Student: This site on the 14 kDa subunit of human replication protein A mixes greasy side chains with lysines and glutamates. How does an antibody cover the nonpolar parts while satisfying their polar neighbours?

The target is: VDMMDLPRSRINAGMLAQFIDKPVCFVGRLEKIHPTGKMFILSDGEGKNGTIELMEPLDEEISGIVEVVGRVTAKATILCTSYVQFKEDSHPFDLGLYNEAVKIIHDFPQFYPLGIVQHD

The starting Fv is: VH: EVQLVESGGGLVQPGGSLRLSCAASGFTFRNYEMNWVRQAPGKGLEWVGQIRQKYKGYTTHYAESVKGRFTISRDDSKNSLYLQMNSLKTEDTAVYYCARESVFDWGLDYWGQGTTVTVSS VL: DIVMTQTPLSLSVTPGQPASISCKSSQSLLDYLGLSKLNWVLQKPGQSPQRLIYEASYRASGVPDRFSGSGSGTDFTLKISRVEAEDVGVYYCMQSYENITFGQGTKLEIK

Structure prediction before any mutation:
């Protein structure tokens, strides 16, 4: 039996405080990695930073655009459960355009239900 | 290079008011929590308070010794941090430091040179 | 408030000899990632404070490797393997777990 995934809101750094304790997806450009490998900084399409926390240290080098799935902590950081590095070989990822899409998603919640498909 | 420059210190009588400023450069100011720390003559360091980033509502926290009398504010468009000090007491005499909060560990990773406030009659 | 207690409050050291400063907190400084929010700060005579150590054991940029921090939770130590004349000043431990507080300071002098 497949378990249904809970919906994850796509957010930018400006929305972190509104999503405390909720599952989120955050996309940004890698700025800095803590020496322990347990934290790193992503900047969103507005140049605002989100702090990403890991229970286990990074075991690989990361760079460029990273998509993080996790839960927003009480300190408005993201406790990461998984991440994906985007490949920018032939076409750079447009982080600014992505950020505009994120804002649209939140301006029109009737098209982005929390765990429920809306048919209207 | 990260720089923090305090100004606005001076001599003031008890019960008076004074506003300190801290000009920041060399980093993206809006992405950092900011703090004030003071040091009375011949004494140790004492935390005064903190102001958080815009997306955290510019929330402030204060040491009990200054709560209700001091107000921390910031202007991200001017890269500036402020400390409004009201109802000043002689025990507020100190050097006041502006300090940047580290995003990883929440410690104070850069400090200004300080500005001196003297409260006496 | 988290109370930070340093010992000793004053330390006089012959150049080239080691020095050690202890700091205890009234409650654990461990976060849920297992990192202790303990910093060491140095204020040299006539200067503003500067950070030496963060998260108990990590040296800030430009800090010589003769400085080392250790400890976890509530008990922390700063060691200087070979004290030099430029190390004179007041050393503070500082917790950044909740509403920053400082220890009383340890004055290091050369004898």
């Amino acid at each position: 039996v497949d378990m249904m995934d809970l919906p994850r809101s796509r957010i930018n750094a400006g929305m972190l405080a509104q999503f405390i304790d909720k599952p989120v997806c955050f996309v940004g450009r890698l700025e800095k990695i803590h020496p322990t490998g347990k934290m790193f900084i992503l900047s969103d399409g507005e140049g605002k930073n989100g702090t990403i926390e890991l229970m286990e240290p990074l075991d690989e080098e990361i760079s460029g655009i990273v998509e993080v799935v996790g839960r927003v902590t009480a300190k408005a950081t993201i406790l990461c459960t998984s991440y994906v590095q985007f490949k920018e070989d032939s076409h750079p990822f447009d982080l600014g355009l992505y950020n505009e899409a994120v804002k649209i998603i939140h301006d029109f919640p009737q098209f982005y239900p929390l765990g429920i498909v809306q048919h209207d | 290079e990260v720089q923090l420059v305090e100004s606005g210190g001076g001599l003031v009588q008890p019960g008076g008011s004074l506003r300190l400023s801290c000009a920041a450069s060399g980093f993206t100011f809006r992405n950092y929590e900011m703090n004030w720390v003071r040091q009375a003559p011949g004494k140790g360091l004492e935390w005064v308070g903190q102001i958080r980033q815009k997306y955290k509502g510019y929330t402030t926290h204060y040491a009990e010794s200054v709560k209700g009398r001091f107000t921390i504010s910031r202007d991200d468009s001017k890269n500036s941090l402020y400390l409004q000090m009201n109802s000043l007491k002689t025990e507020d005499t100190a050097v006041y430091y502006c300090a940047r909060e580290s995003v990883f560990d929440w410690g104070l990773d850069y400090w200004g040179q300080g500005t001196t406030v003297t409260v006496s009659s | 408030d988290i109370v930070m207690t340093q010992t000793p409050l004053s330390l006089s050291v012959t150049p080239g000899q080691p020095a050690s400063i202890s700091c205890k907190s009234s409650q654990s400084l461990l976060d849920y990632l297992g990192l202790s929010k303990l910093n060491w700060v140095l204020q040299k005579p006539g200067q503003s404070p500067q950070r030496l150590i963060y998260e108990a054991s990590y040296r800030a940029s430009g800090v010589p490797d003769r400085f080392s921090g250790s400890g976890s939770g509530t008990d922390f130590t700063l060691k200087i393997s070979r004290v030099e004349a430029e190390d004179v000043g007041v050393y503070y431990c500082m917790q950044s777990y909740e509403n920053i507080t400082f220890g009383q300071g340890t004055k290091l002098e050369i004898k």

Tutor: None of these binders has been made or assayed, so structures and binding effects alike are predictions. Numbering runs sequentially along each chain. Initially, VH F104 in CDR-H3 lies against target K32 to H34 and M39 to I41, while VL Y32 and E55 hydrogen-bond to target E53 and H34, respectively. Each variant is built on, and compared with, the best design so far, called the parent.

Student: VL Y58 in CDR-L2 rests on target loop residues P35 and T36. Can I order Y58→H without losing binding?

Tutor: No, predicted binding drops sharply, and no reliable pose emerges. Histidine may be too polar for this proline-containing patch.

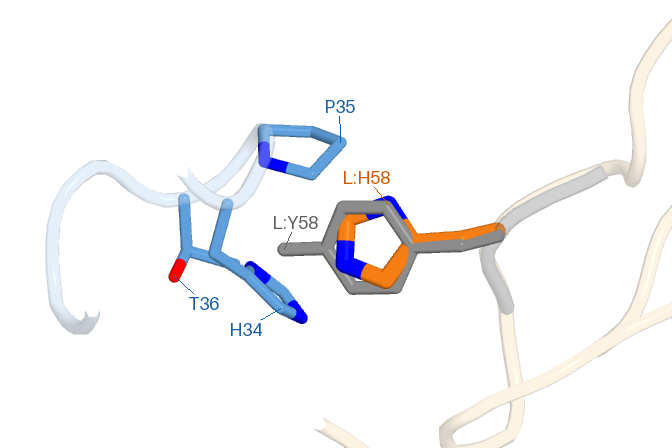
VL Y58→H, with the old side chain gray, the new one orange, and target H34, P35 and T36 blue. Dashes in these pictures mark polar contacts in a single prediction; the text follows the consensus of the predictions, so the two can differ.

Student: VL Y32 touches target M55 and L79 as well as E53, and VH F104 covers the patch around target F40. Which way does binding move with VH F104→Y plus VL Y32→H?

Tutor: Steeply downward in the prediction, with no settled placement. Both mutations add polarity at packed positions, so either could be responsible.

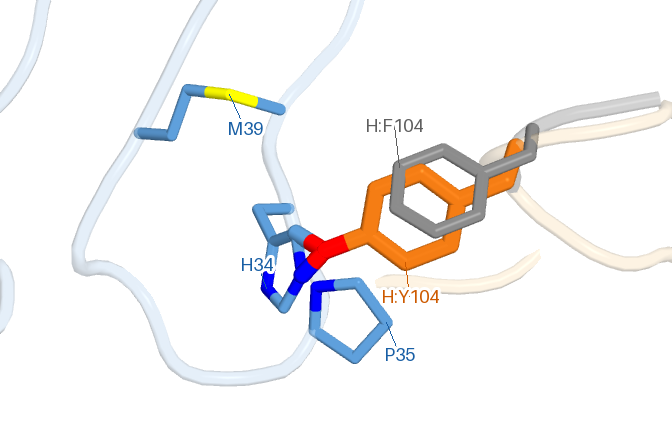
VH F104→Y near target H34, P35 and M39, with the parent overlaid on the new pose.

Student: I'm worried VH F104→K, on that same patch, might wreck binding. Should I be?

Tutor: Yes, binding is predicted to worsen greatly, and the pose is uncertain. Lysine probably puts charge where a nonpolar ring fits.

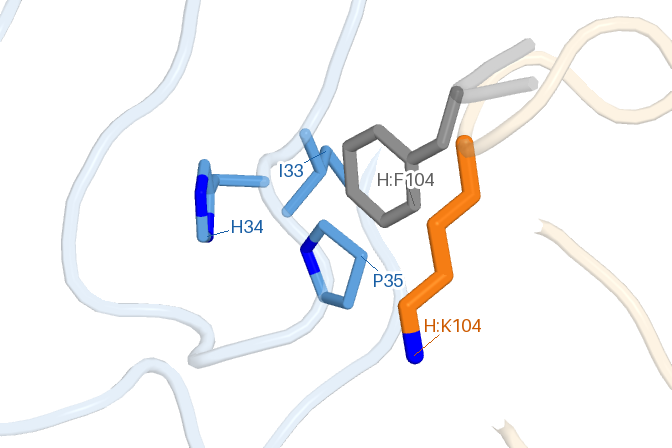
VH F104→K near target I33, H34 and P35, parent overlaid.

Student: VH Y55 in CDR-H2 lies on the target's helical G14 and L16. Does Y55→R raise, lower or preserve binding?

Tutor: It lowers predicted binding severely, leaving no dependable pose. A flexible cation may replace the aromatic face poorly.

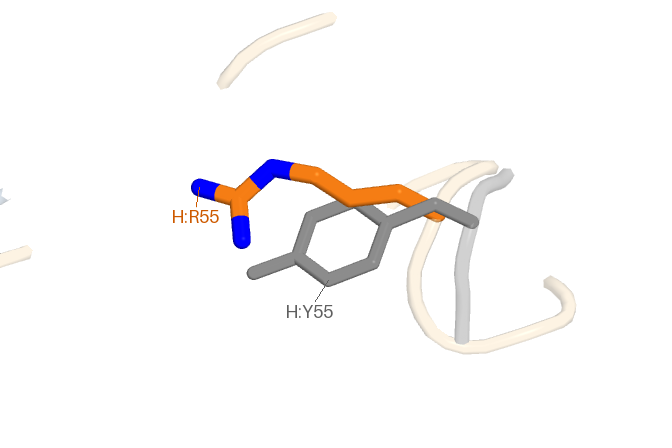
VH Y55→R, parent overlaid.

Student: VH W106 leans on target K75. Does W106→K count as stronger, weaker or unchanged?

Tutor: Much weaker, as modelled, with no clear docking. Repulsion between the lysines is a plausible cause.

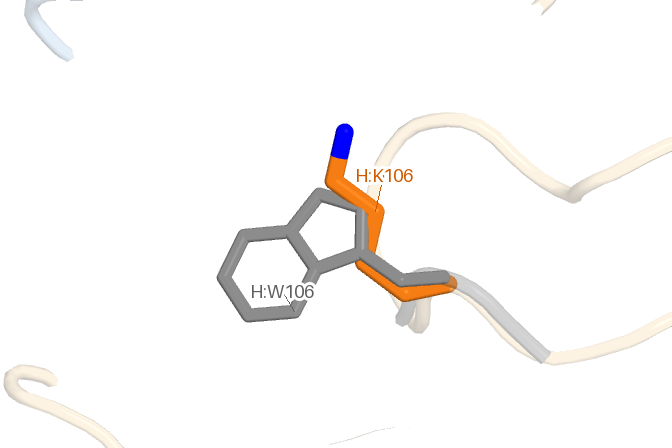
VH W106→K, parent overlaid.

Student: VL S57 has no consistent target contact, and VL Y97 only grazes target K75. With S57→E and Y97→L, does the binder hold on differently?

Tutor: Yes, it is expected to lose some hold. The pose is unresolved, and those sparse contacts don't explain why.

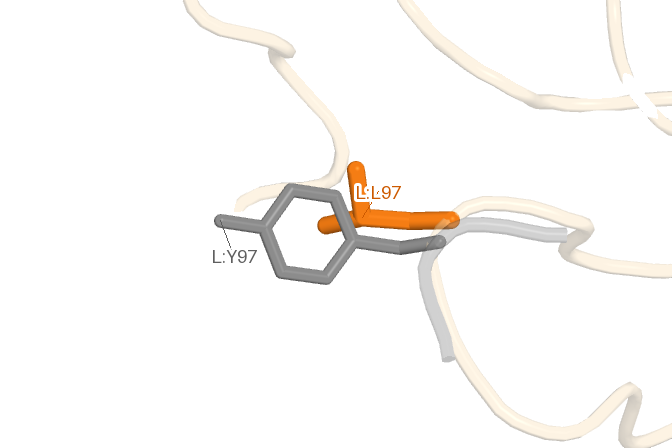
Close-up of VL Y97→L.

Student: VH V103 sits against I41 on a target strand. Can I safely order V103→I?

Tutor: No, computed binding drops, without a trustworthy pose. A bulkier branched side chain may fit awkwardly here.

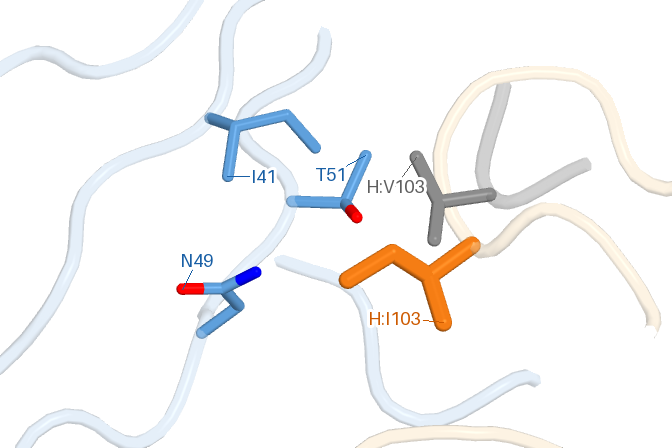
VH V103→I beside target I41, N49 and T51.

Student: VH K56 brushes target K75 and A76. Where does binding go with K56→L plus VH V103→Q, at that I41 contact?

Tutor: Upward, by prediction, so this becomes the parent. VH L56 meets target A17, VH Q103 keeps the I41 contact, and VL Y97 gains a backbone hydrogen bond with target K75. Leucine may suit the nonpolar helix and glutamine the partly polar strands, but neither earns separate credit.

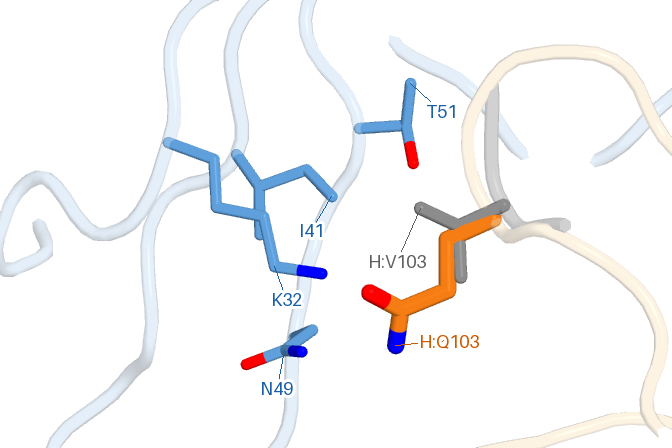
VH V103→Q beside target K32, I41, N49 and T51.

Student: VH F104 still spans the target strands around I33 and F40. Should F104→R worry me?

Tutor: Yes, modelled binding is far worse, with no convincing pose. As with lysine, positive charge seems unwelcome beside these hydrophobic residues and target K32.

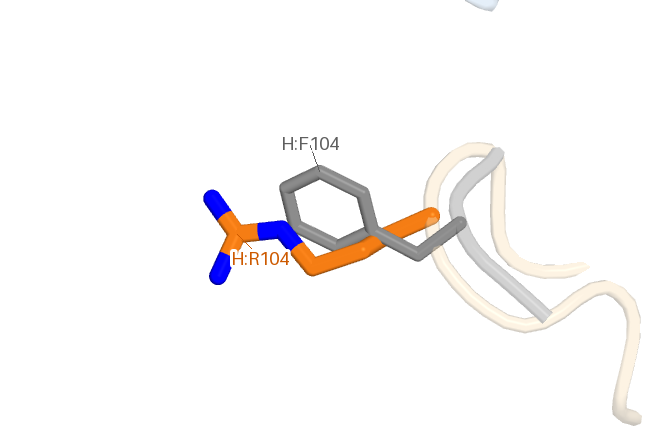
VH F104→R, parent overlaid.

Student: At that same contact, does VH F104→Y alone raise, lower or preserve binding?

Tutor: It greatly lowers predicted binding and leaves the placement uncertain. The only addition is a hydroxyl, which may lack room or a hydrogen-bond partner.

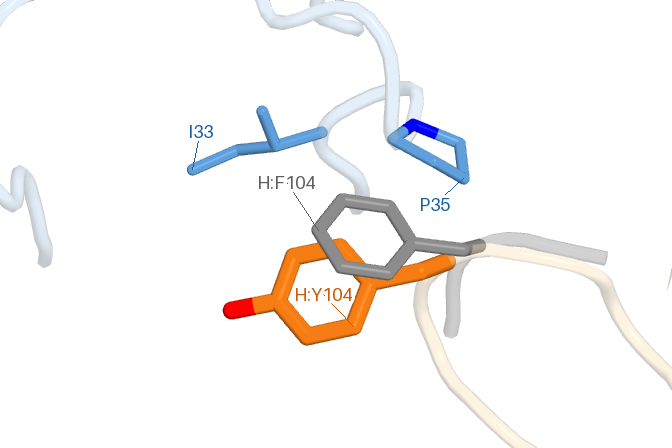
VH F104→Y near target I33 and P35, parent overlaid.

Student: Back at the tryptophan against target K75, is VH W106→M stronger, weaker or unchanged?

Tutor: Stronger, as computed, and it carries forward. Methionine still touches K75, although VL Y97 loses its bond there and VL Y32 leaves target L79. A flexible, neutral chain may follow lysine's hydrocarbon stem without repelling its tip.

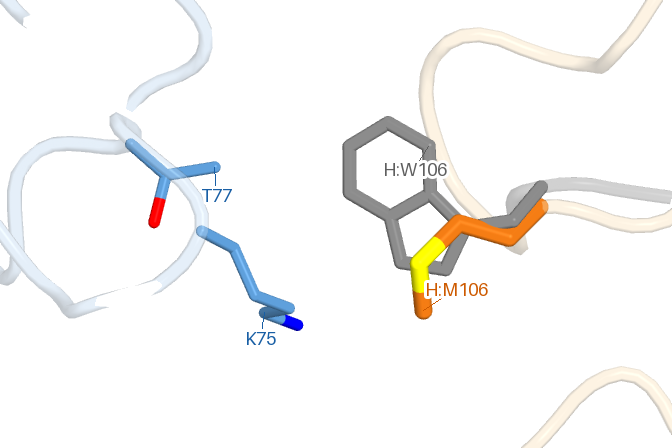
VH W106→M beside target K75 and T77.

Student: If we swap in VL Y58→F, over target P35 and T36, does the grip change?

Tutor: Yes, it is predicted to hold better and becomes the parent. The ring keeps both contacts and, along with VL L35, reaches target H34. VH N31 gains target K48, while VH Y55 loses target A13 and VL L33 loses target M55. This loop seems to prefer a nonpolar partner.

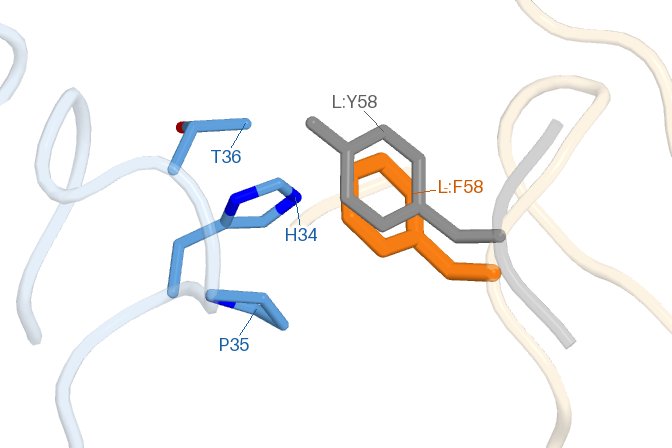
VL Y58→F beside target H34, P35 and T36.

Student: VL L35 now rests on target H34. Can I order L35→N without risking binding?

Tutor: No, expect a large drop, with no well-defined pose. A polar amide probably cannot replace leucine's packing on the histidine ring.

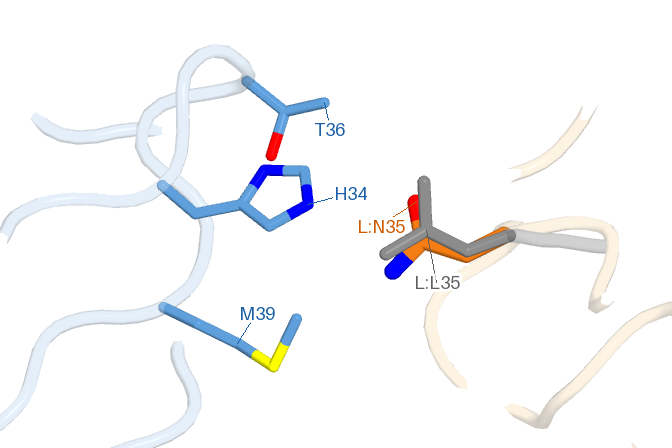
VL L35→N beside target H34, T36 and M39.

Student: VH F104 covers its two target strands, and VL F58 covers target H34 to T36. Which direction does binding take with VH F104→L plus VL F58→Y?

Tutor: Far downward, in the prediction. Leucine loses target I33, tyrosine loses target H34, and other contacts shift. Restoring the hydroxyl undoes an earlier gain, but leucine's share of the damage is unclear.

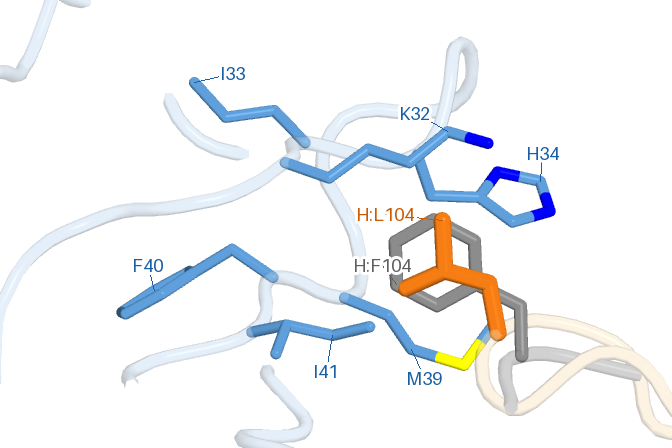
VH F104→L among target K32, I33, H34, M39, F40 and I41.

Student: The other Y58, in VH, makes no lasting target contact. Should I fear VH Y58→G?

Tutor: No, it is predicted to enhance binding, and the parent adopts it. Glycine makes no lasting contact either, but VH R52 gains a hydrogen bond to the target K75 backbone, and VH Y55 trades target L16 for A13 and K48. Perhaps glycine lets CDR-H2 settle differently.

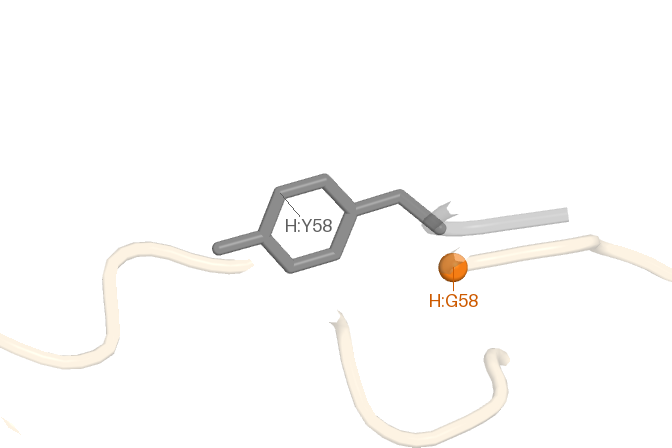
Close-up of VH Y58→G.

Student: VH L56 now touches target L16, and VH F104 keeps its patch. Do L56→K and F104→L together raise, lower or preserve binding?

Tutor: They roughly preserve predicted binding, so the parent stays. Lysine only skims the target and leucine again misses target I33, while VH Q103 gains a hydrogen bond to target N49, possibly compensating. Leucine at VH 104 thus appears tolerable in this combination.

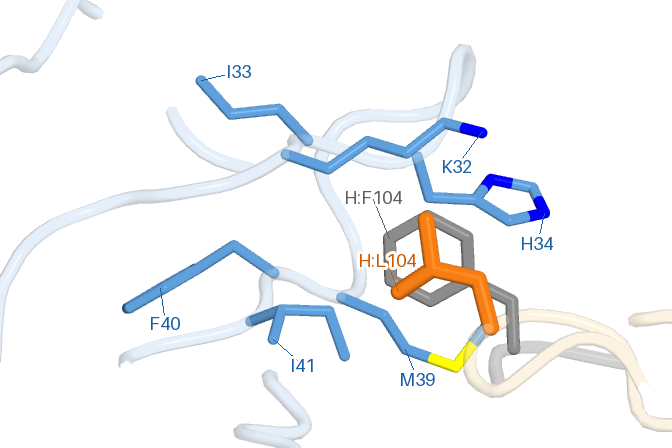
VH F104→L with target K32 to H34 and M39 to I41.

Student: VL F58 lies along target H34, P35 and T36. Which bin takes F58→I: stronger, weaker or no change?

Tutor: No appreciable change is predicted, and the parent keeps phenylalanine. Isoleucine touches only P35, while the bond from VH Q103 to target N49 appears again. Nonpolar character may matter more here than aromaticity.

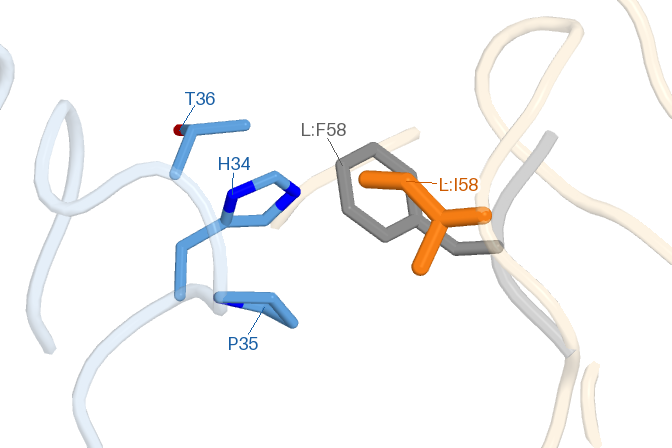
VL F58→I beside target H34, P35 and T36.

Student: VH R30 in CDR-H1 hydrogen-bonds to the target E46 backbone. Does R30→G alter the hold?

Tutor: Not really, as modelled, so the parent stands. That bond disappears, VL F58 slips off target H34, and VL Y32 regains target L79. The bond may be worth little because water can replace it.

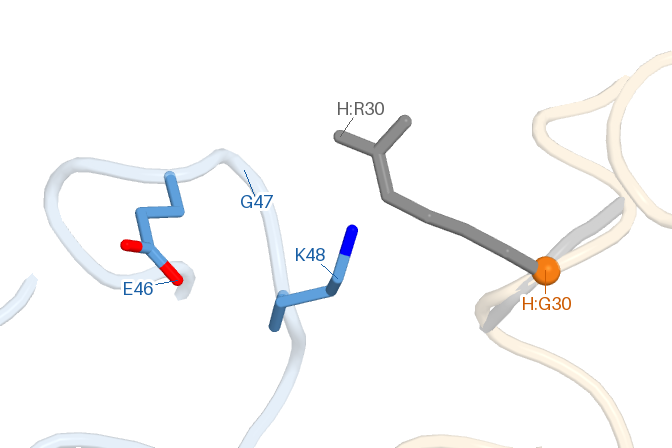
VH R30→G near target E46, G47 and K48.

Student: Can I order VL L35→M, at the target H34 contact, without losing binding?

Tutor: Yes, predicted binding holds about steady, though the parent keeps leucine. Methionine retains H34 and also reaches target T36, K38 and M39. Its flexibility may offset the wider contact.

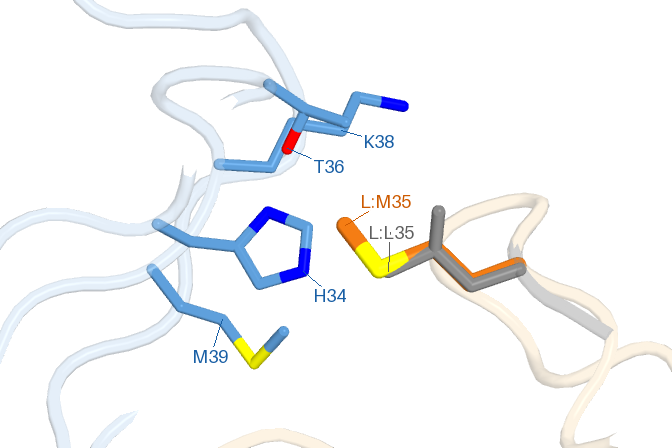
VL L35→M beside target H34, T36, K38 and M39.

Student: Which design is best overall?

Tutor: The one carrying VH K56→L, Y58→G, V103→Q and W106→M with VL Y58→F. It is predicted to bind far better than the start, with a confidently modelled interface.

Its sequence is: VH: EVQLVESGGGLVQPGGSLRLSCAASGFTFRNYEMNWVRQAPGKGLEWVGQIRQKYLGGTTHYAESVKGRFTISRDDSKNSLYLQMNSLKTEDTAVYYCARESQFDMGLDYWGQGTTVTVSS VL: DIVMTQTPLSLSVTPGQPASISCKSSQSLLDYLGLSKLNWVLQKPGQSPQRLIYEASFRASGVPDRFSGSGSGTDFTLKISRVEAEDVGVYYCMQSYENITFGQGTKLEIK

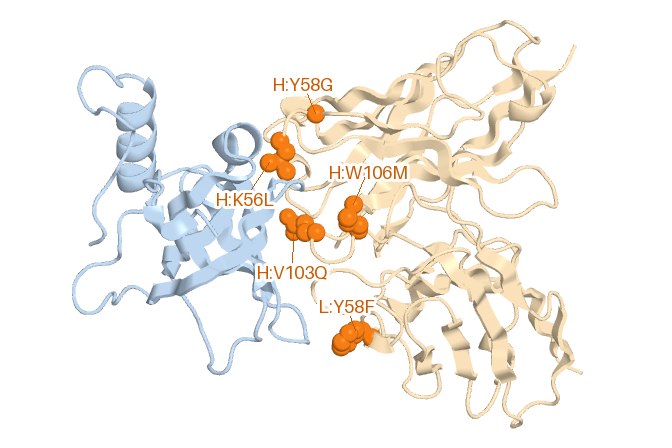
The final complex, with the target pale blue, the binder pale orange and the changed side chains as orange spheres.

Student: So what does this target want from a binder?

Tutor: The predictions favor phenylalanine at VH 104 against the target strands, and nonpolar side chains around target H34 and P35: leucine or methionine at VL 35, phenylalanine or isoleucine at VL 58. They favor keeping aromatic VH Y55, with glycine at VH 58, neutral methionine at VH 106, and VH L56 and Q103 as a pair. Hydrogen bonds surround this packing, from VH N31 and R52 and VL Y32, L33 and E55, though their individual worth is unknown, and the one from VH R30 seems dispensable. The things to avoid, by these predictions, are positive charge at VH 55, 104 or 106, tyrosine at VH 104, isoleucine at VH 103, and polar side chains at VL 35 or 58.